A lone tryptophan, set in a helix among methionine, glutamine and basic side chains, marked the site where a nanobody was modelled on its target, the methylated-DNA--protein-cysteine methyltransferase from Lactobacillaceae. All structures and binding outcomes here were computed, and none came from an assay.

Target sequence: MTKDIFYSKTKINNRFYLIASTVDGLVFVGCQNGNMDELKSFFKKEKLVYDEKKNEPYVIELEEYLSGKRKEFDFNLDVTGTEFQMKVWQQLRKIPYGSLSNYSKIATQIGNPKAVRAVGTAIGRNPVSIIVPCHRVLSKNGSLGGYRGGLPMKRELLNLEKEVSEHV

Starting nanobody: DVQLVESGGGLVQAGGSLGLSCAASGTDISKNDMGWYRQAPGKQREMVATSGYLNMKVYADSAKGRFTISRDNAKNTVYLQMNSLKPEDTAVYYCNYELQISYDYSINYWGQGTQVTVSS

Backbone model:
């Protein structure tokens, strides 16, 4: 039995974001200027229902984050995945605002230090951009690596966090 | 001092259900991971389910679809509803609380455990 997926599109700082939730929490934050194909690729069997009001609490906090006024979120996630994916995404959430990690460190922290490539794959499949902060994971040499939302988005998020952290 | 008190274990027939609870004291669980692990005789302790920040949940493959973890931050309590129990689920179930001190360092607290026995 699948839950209805309530989605909406919001404009923040001249970027559009698709946001989606269930009655139990946030399930999706898309890439900047993404489209419905991205959302449908994550929720192929679920009924998609447009409902801007359902997503209003998530949009408010996302706007605060993108304006540099929020570092932590205060709502539930309703994300699902394989055991391995969920362990990776739960570990990503622990990376502090303005801090960085790398793929090898994540693999070690989830108890599977040899699974670095699989960690990278799981990170790329993160359905909730920004809130599960895969943008904070770099290659060990400091290069950006990949990002489902593209490197311009990853760079923008990292610069935002750096600027806020440096102006405490 | 952090203390964890499990309850709800017992003997149940295969196909039955049990609900476990774990009340924490001496800490605020709202921003840290809590969960359930189990250890059967002669085996290593293994993760069953965890509930983390923003109510993000992780299930072992063996538990997915049958077990449900939930938490009540106001009561400082985590729950595990176990349905469709199998003899293979027989184990001591431990509550775990992971207090995150920094990104690279956490302290794990454990309850004393509660026995779950599933007869065929």
């Amino acid at each position: 039995m699948t839950k209805d997926i309530f989605y909406s599109k919001t404009k923040i700082n001249n970027r559009f974001y698709l946001i989606a939730s269930t009655v139990d929490g946030l399930v999706f934050v898309g890439c900047q200027n993404g489209n419905m194909d991205e959302l449908k690729s994550f929720f192929k069997k679920e009924k998609l229902v447009y409902d801007e009001k359902k997503n209003e609490p998530y949009v408010i906090e996302l706007e605060e984050y993108l304006s540099g006024k929020r570092k932590e979120f205060d709502f539930n996630l309703d994300v699902t995945g394989t055991e391995f994916q969920m362990k990776v995404w739960q570990q990503l959430r622990k990376i502090p605002y303005g801090s960085l990690s790398n793929y090898s460190k994540i693999a070690t922290q989830i108890g599977n230090p040899k699974a670095v490539r699989a960690v990278g794959t799981a990170i790329g499949r993160n359905p909730v951009s920004i809130i599960v902060p895969c943008h904070r994971v770099l290659s060990k040499n400091g290069s950006l690596g990949g990002y489902r939302g593209g490197l311009p988005m990853k760079r923008e998020l990292l610069n935002l966090e750096k600027e806020v952290s440096e102006h405490v | 001092d952090v203390q964890l008190v499990e309850s709800g274990g017992g003997l149940v027939q295969a196909g039955g259900s049990l609900g476990l609870s774990c009340a924490a004291s001496g800490t605020d669980i709202s921003k840290n991971d809590m969960g359930w692990y189990r250890q059967a005789p002669g085996k290593q302790r293994e993760m069953v389910a965890t509930s983390g920040y923003l109510n993000m949940k992780v299930y072992a493959d063996s538990a997915k679809g049958r077990f449900t973890i939930s938490r009540d931050n106001a009561k400082n309590t985590v729950y595990l509803q176990m349905n469709s129990l199998k003899p293979e689920d027989t184990a001591v179930y431990y509550c775990n609380y992971e207090l995150q001190i920094s990104y690279d360092y956490s302290i794990n607290y454990w309850g004393q455990g509660t026995q779950v026995t599933v007869s065929s």

Residues are numbered sequentially along each chain, not by an antibody scheme. At the start, the binder's CDR2 covered that tryptophan, W89, and a neighbouring target loop, while CDR1 and CDR3 offered acidic side chains to the target's R93, K94 and K105. Each variant was compared with its parent, the best design up to that point.

The first mutation, M56F, replaced a CDR2 methionine that rested against the target's M86, W89 and Q90. The variant outperformed the starting design in silico by a wide margin and became the parent. The phenylalanine kept those partners and also reached target V79, while binder D33 settled against Q90. A broad, nonpolar ring probably suited this largely hydrophobic patch between helix and loop.

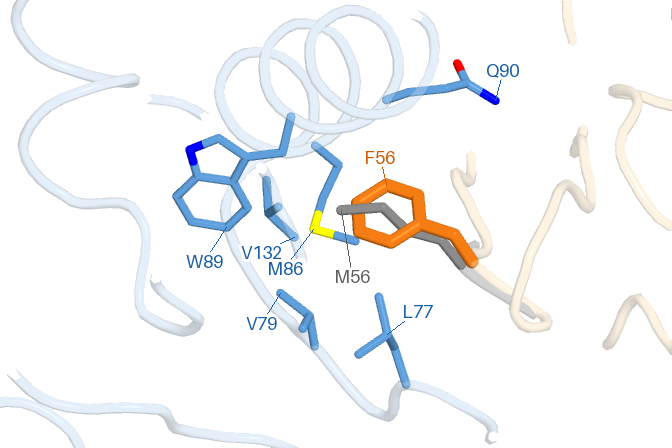
M56F is shown near target V79, M86, W89 and Q90, with the old side chain gray, the new one orange and target residues blue. Here and below, any dashes link polar atoms that lie close in one sampled model; the description keeps to bonds found in a majority of the models.

F56Y added a hydroxyl to that ring, which lay among target V79, M86, W89 and Q90. The mutation was predicted to be highly deleterious, and the parent was kept. No reliable pose emerged, so the cause can only be inferred: a hydroxyl buried here might have had to shed water without finding a hydrogen-bond partner.

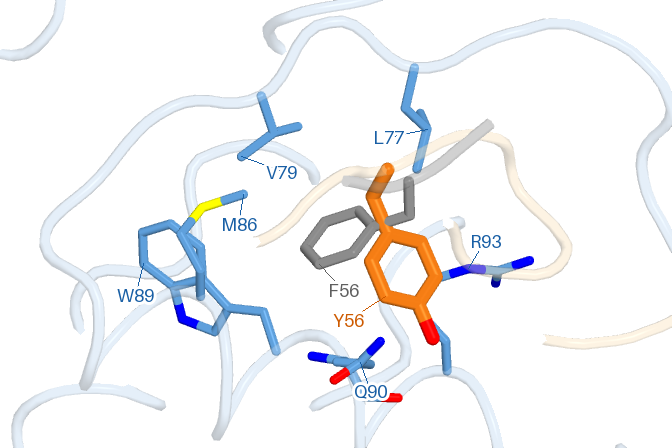
The F56Y variant is laid onto the parent's pose, beside target V79, M86, W89 and Q90.

Also in CDR2, L54F changed a leucine that touched target F73, F75, L77 and R93 and made a backbone-to-backbone hydrogen bond with L77. The modelled interaction became much weaker. The variant could not be placed with confidence, perhaps because a rigid ring fitted poorly where the branched leucine had nestled.

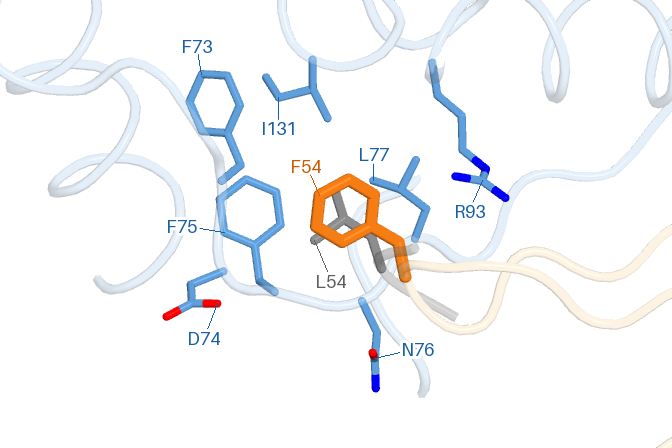
L54F is shown with target F73, F75, L77 and R93.

The next variant combined F56P, at the patch around target W89, with Y103D in CDR3. The tyrosine had lain across target K94, I95, P96, S101 and K105, hydrogen bonding to S101 and Q109. This pair greatly underperformed the parent in silico and gave no dependable pose. Both mutations removed aromatic surface, and proline also constrains the backbone, but their effects could not be separated.

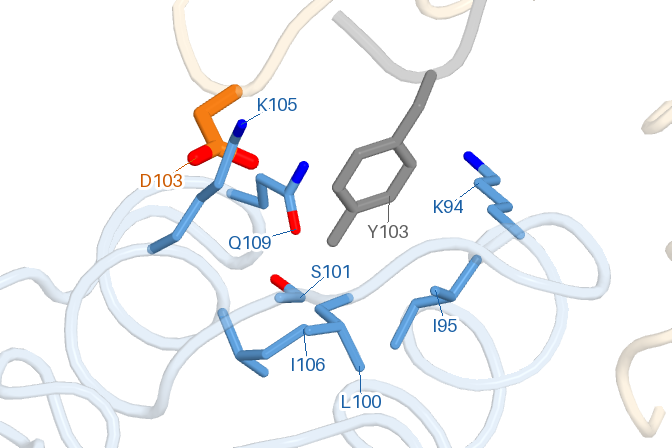
Y103D is shown near target K94, S101, K105 and Q109, with the variant laid onto the parent's pose.

Y53Q exchanged a CDR2 tyrosine that leaned on target R93 and hydrogen bonded to the backbone of F73. It was predicted to be beneficial and joined F56 in the new parent. Q53 traded those contacts for a backbone hydrogen bond with R93, and binder D33 stopped packing against Q90. A slimmer polar residue may have sat more easily beside the arginine, though the contacts did not clearly explain the gain.

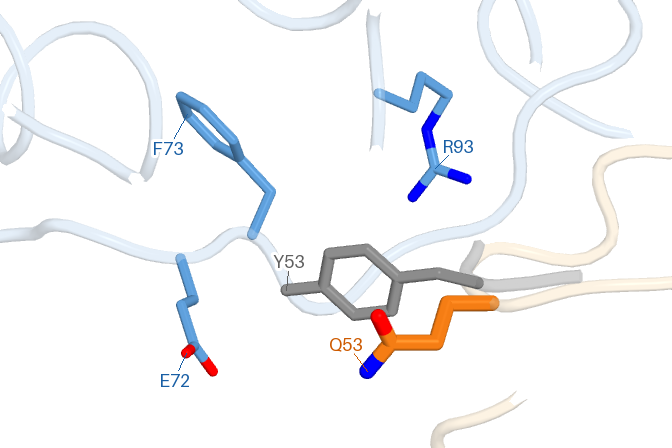
Y53Q is shown with target E72, F73 and R93.

L54Q and F56Y were then made together. The leucine had held the target loop from F73 to L77, and the phenylalanine now touched R93 as well as V79, M86, W89 and Q90. Predicted binding fell sharply, and neither mutation was kept. The nanobody shifted, bringing its Q54 to target P152 and its Y56 to L144, R155 and L158, while binder Y103 lost contacts with K94, I95 and S101. Added polarity plausibly made CDR2 a poor match for its original patch.

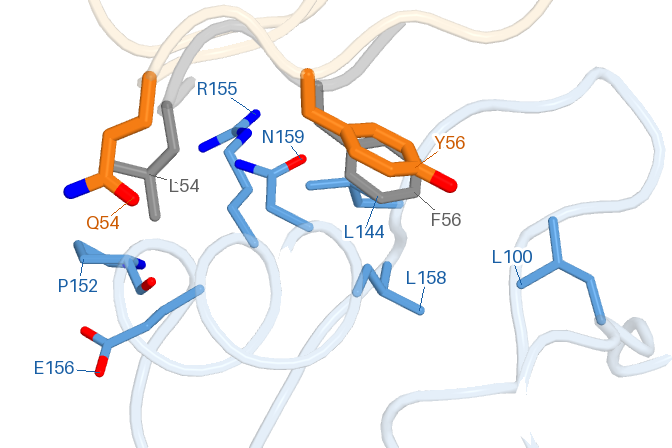
F56Y and L54Q are shown near target L144, P152, R155 and L158, with the parent laid onto the new pose.

In CDR3, E98W replaced a glutamate that formed a salt bridge with target K94. The mutation was predicted to be harmful. The tryptophan only grazed K94, and binder Y103 lost its hydrogen bond to Q109. Bulk was apparently no substitute for a negative charge facing this lysine.

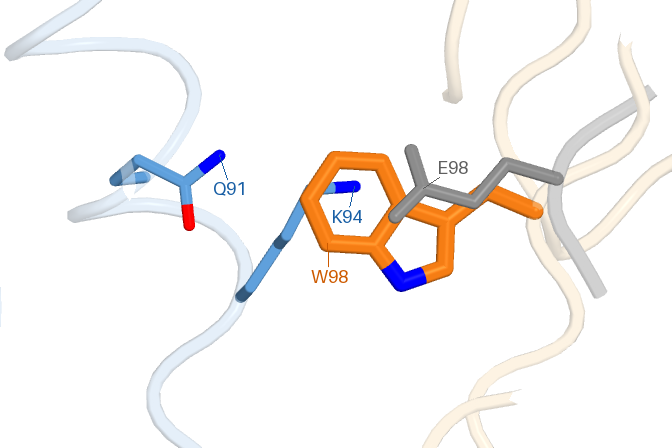
E98W is shown with target Q91 and K94.

F56M restored the original methionine in place of the ring touching target V79, M86, W89, Q90 and R93. The change was predicted to be neutral, and the parent kept F56. Methionine contacted target L77, W89, Q90 and R93. Binder Q53 swapped its backbone bond for packing and another hydrogen bond with R93, binder V58 reached K87, and D33 lost its bond to Q90. These adjustments may have balanced out, suggesting that phenylalanine's earlier advantage depended on the residue at position 53.

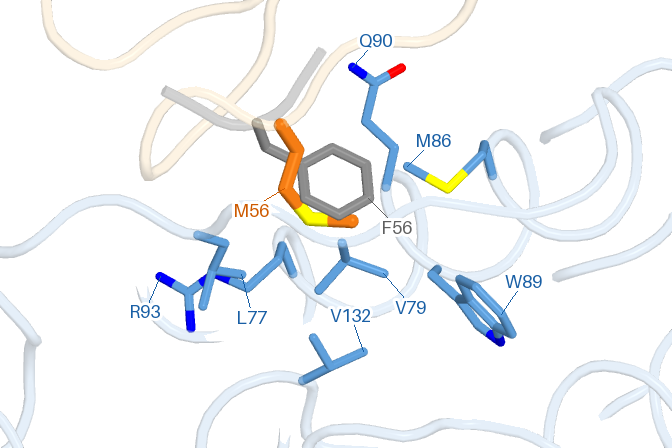
F56M is shown with target L77, W89, Q90 and R93.

F56L put a branched aliphatic side chain where the ring met target W89 and its neighbours. In silico, the variant fell far short of the parent. The pose moved, leaving L56 against target E83, M86, K87 and Q90 but away from W89, and binder D33 and T50 lost their hydrogen bonds to Q90. Hydrophobicity alone seemed insufficient, as leucine probably lacked the reach of phenylalanine or methionine.

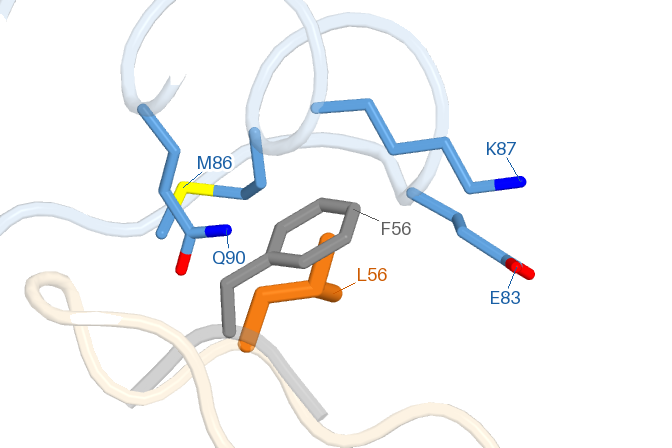
F56L is shown near target E83, M86, K87 and Q90, with the parent laid onto the new pose.

F56Y returned as a single mutation, now alongside Q53, altering the ring that lay on target V79, M86, W89, Q90 and R93. It was again predicted to be very harmful, with no trustworthy pose. Since tyrosine differs only by its hydroxyl, the patch appeared to reject that group's polarity or extra length in either background.

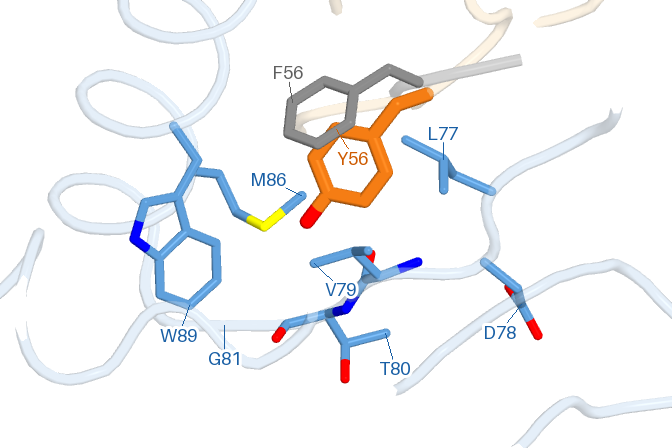
The F56Y variant is overlaid on the parent's pose, near target L77, V79, M86 and W89.

V58T swapped a methyl for a hydroxyl on a CDR2 valine that sat against target M86 and Q90. The modelled interaction weakened greatly. Threonine still touched M86 and even hydrogen bonded to Q90, but binder Q53 lost its backbone bond with R93. The new bond probably failed to repay the lost nonpolar contact and the cost of stripping water from a hydroxyl.

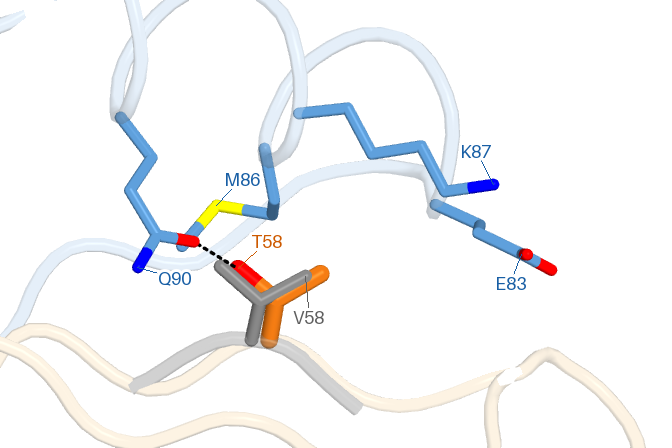
V58T is shown with target E83, M86, K87 and Q90.

Another CDR2 variant paired T50M with Y59W. The threonine had hydrogen bonded to target Q90, whereas the tyrosine only brushed E83. Together they were predicted to be deleterious. M50 scarcely met Q90, and W59 remained marginal to E83. The lost hydrogen bond was a plausible cause, although neither mutation was tried alone.

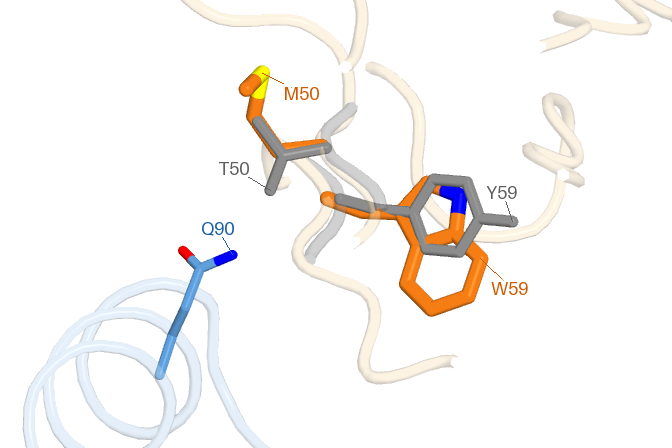
The T50M and Y59W variant is shown with target Q90.

L54F was next made on the Q53 parent, where the leucine still contacted target F73, F75, L77 and R93. The variant underperformed in silico. Phenylalanine retained F73, L77 and the backbone hydrogen bond but lost F75 and R93, the latter forming a salt bridge with binder D33. The larger residue thus touched less of the target, suggesting that leucine's shape mattered here.

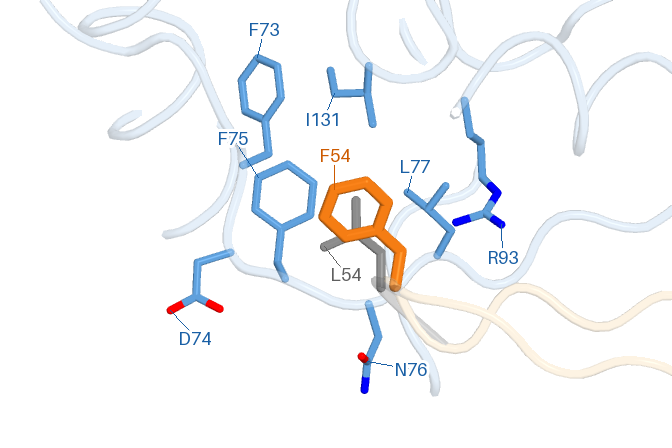
L54F is shown beside the target loop from F73 to L77, with R93 and I131.

Q100R and I107V changed CDR3 at its margins: the glutamine barely reached target K94, and the isoleucine had no consistent target contact. The modelled interaction grew stronger, and both mutations passed into the parent. R100 sat near the like-charged K94, which would ordinarily be unfavorable, and V107 still made no lasting contact. The contacts did not explain the gain, and neither mutation could be credited alone.

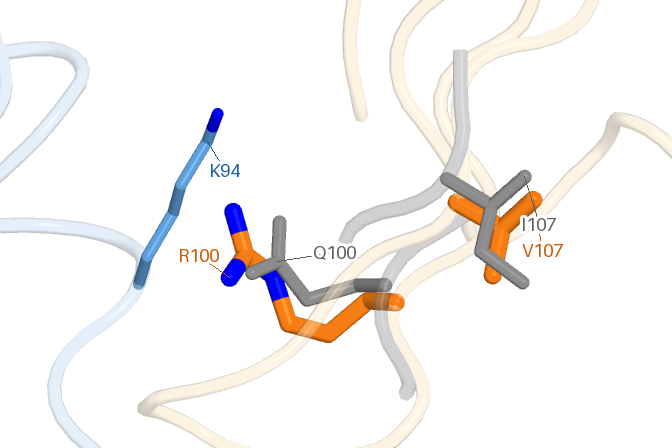
The Q100R and I107V variant is shown with target K94.

In CDR1, D33V replaced an aspartate that hydrogen bonded to target Q90 and formed a salt bridge with K94. The mutation was predicted to be severely deleterious. The variant's pose was uncertain, but valine can make neither interaction, so a polar anchor on the helix was probably lost.

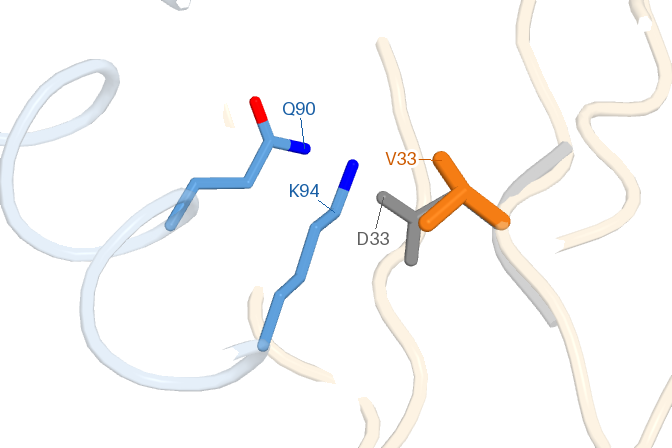
The D33V variant is laid onto the parent's pose, beside target Q90 and K94.

Y103F removed the hydroxyl from the CDR3 tyrosine that covered target K94, I95, P96, S101 and K105 and hydrogen bonded to S101. This variant underperformed the parent in silico. The ring kept its packing and gained contact with Q109, including a backbone hydrogen bond, but the bond to S101 disappeared. In this more polar setting the hydroxyl seemed useful, unlike at binder position 56.

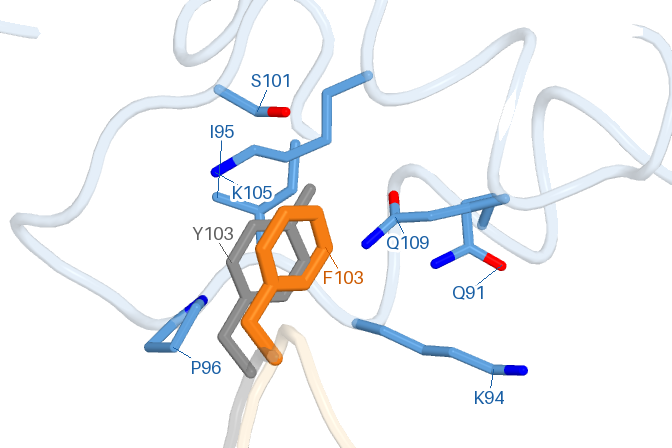
Y103F is shown with target K94, I95, P96, S101, K105 and Q109.

The best design overall carried Y53Q, M56F, Q100R and I107V. It far outperformed the starting nanobody in silico, and its interface was predicted with confidence.

Final sequence: DVQLVESGGGLVQAGGSLGLSCAASGTDISKNDMGWYRQAPGKQREMVATSGQLNFKVYADSAKGRFTISRDNAKNTVYLQMNSLKPEDTAVYYCNYELRISYDYSVNYWGQGTQVTVSS

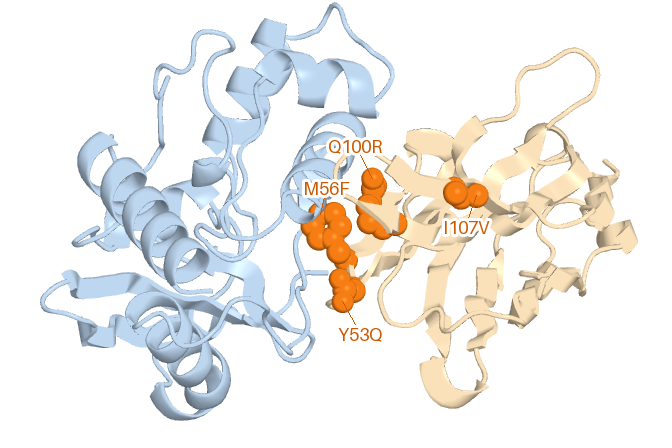
The whole final complex is shown with the target pale blue, the binder pale orange and the side chains that differ from the start as orange spheres.

Against this target, the predictions favored a nonpolar, closely fitted CDR2: leucine at 54 against the target loop from F73 to L77, valine at 58 over M86, and phenylalanine at 56 on W89, with methionine doing about as well once Q53 was present. Around that core they favored polar partners, namely binder D33 and E98 for target K94, binder D33 and probably T50 for target Q90, and binder Y103 with its hydroxyl on target S101. Glutamine was preferred to tyrosine at 53, and R100 with V107 helped as a pair for unclear reasons. The changes to avoid, by these predictions, were hydroxyls at 56 or 58, leucine at 56, phenylalanine at 54, loss of the hydroxyl at 103, and hydrophobic replacements for the acids facing K94.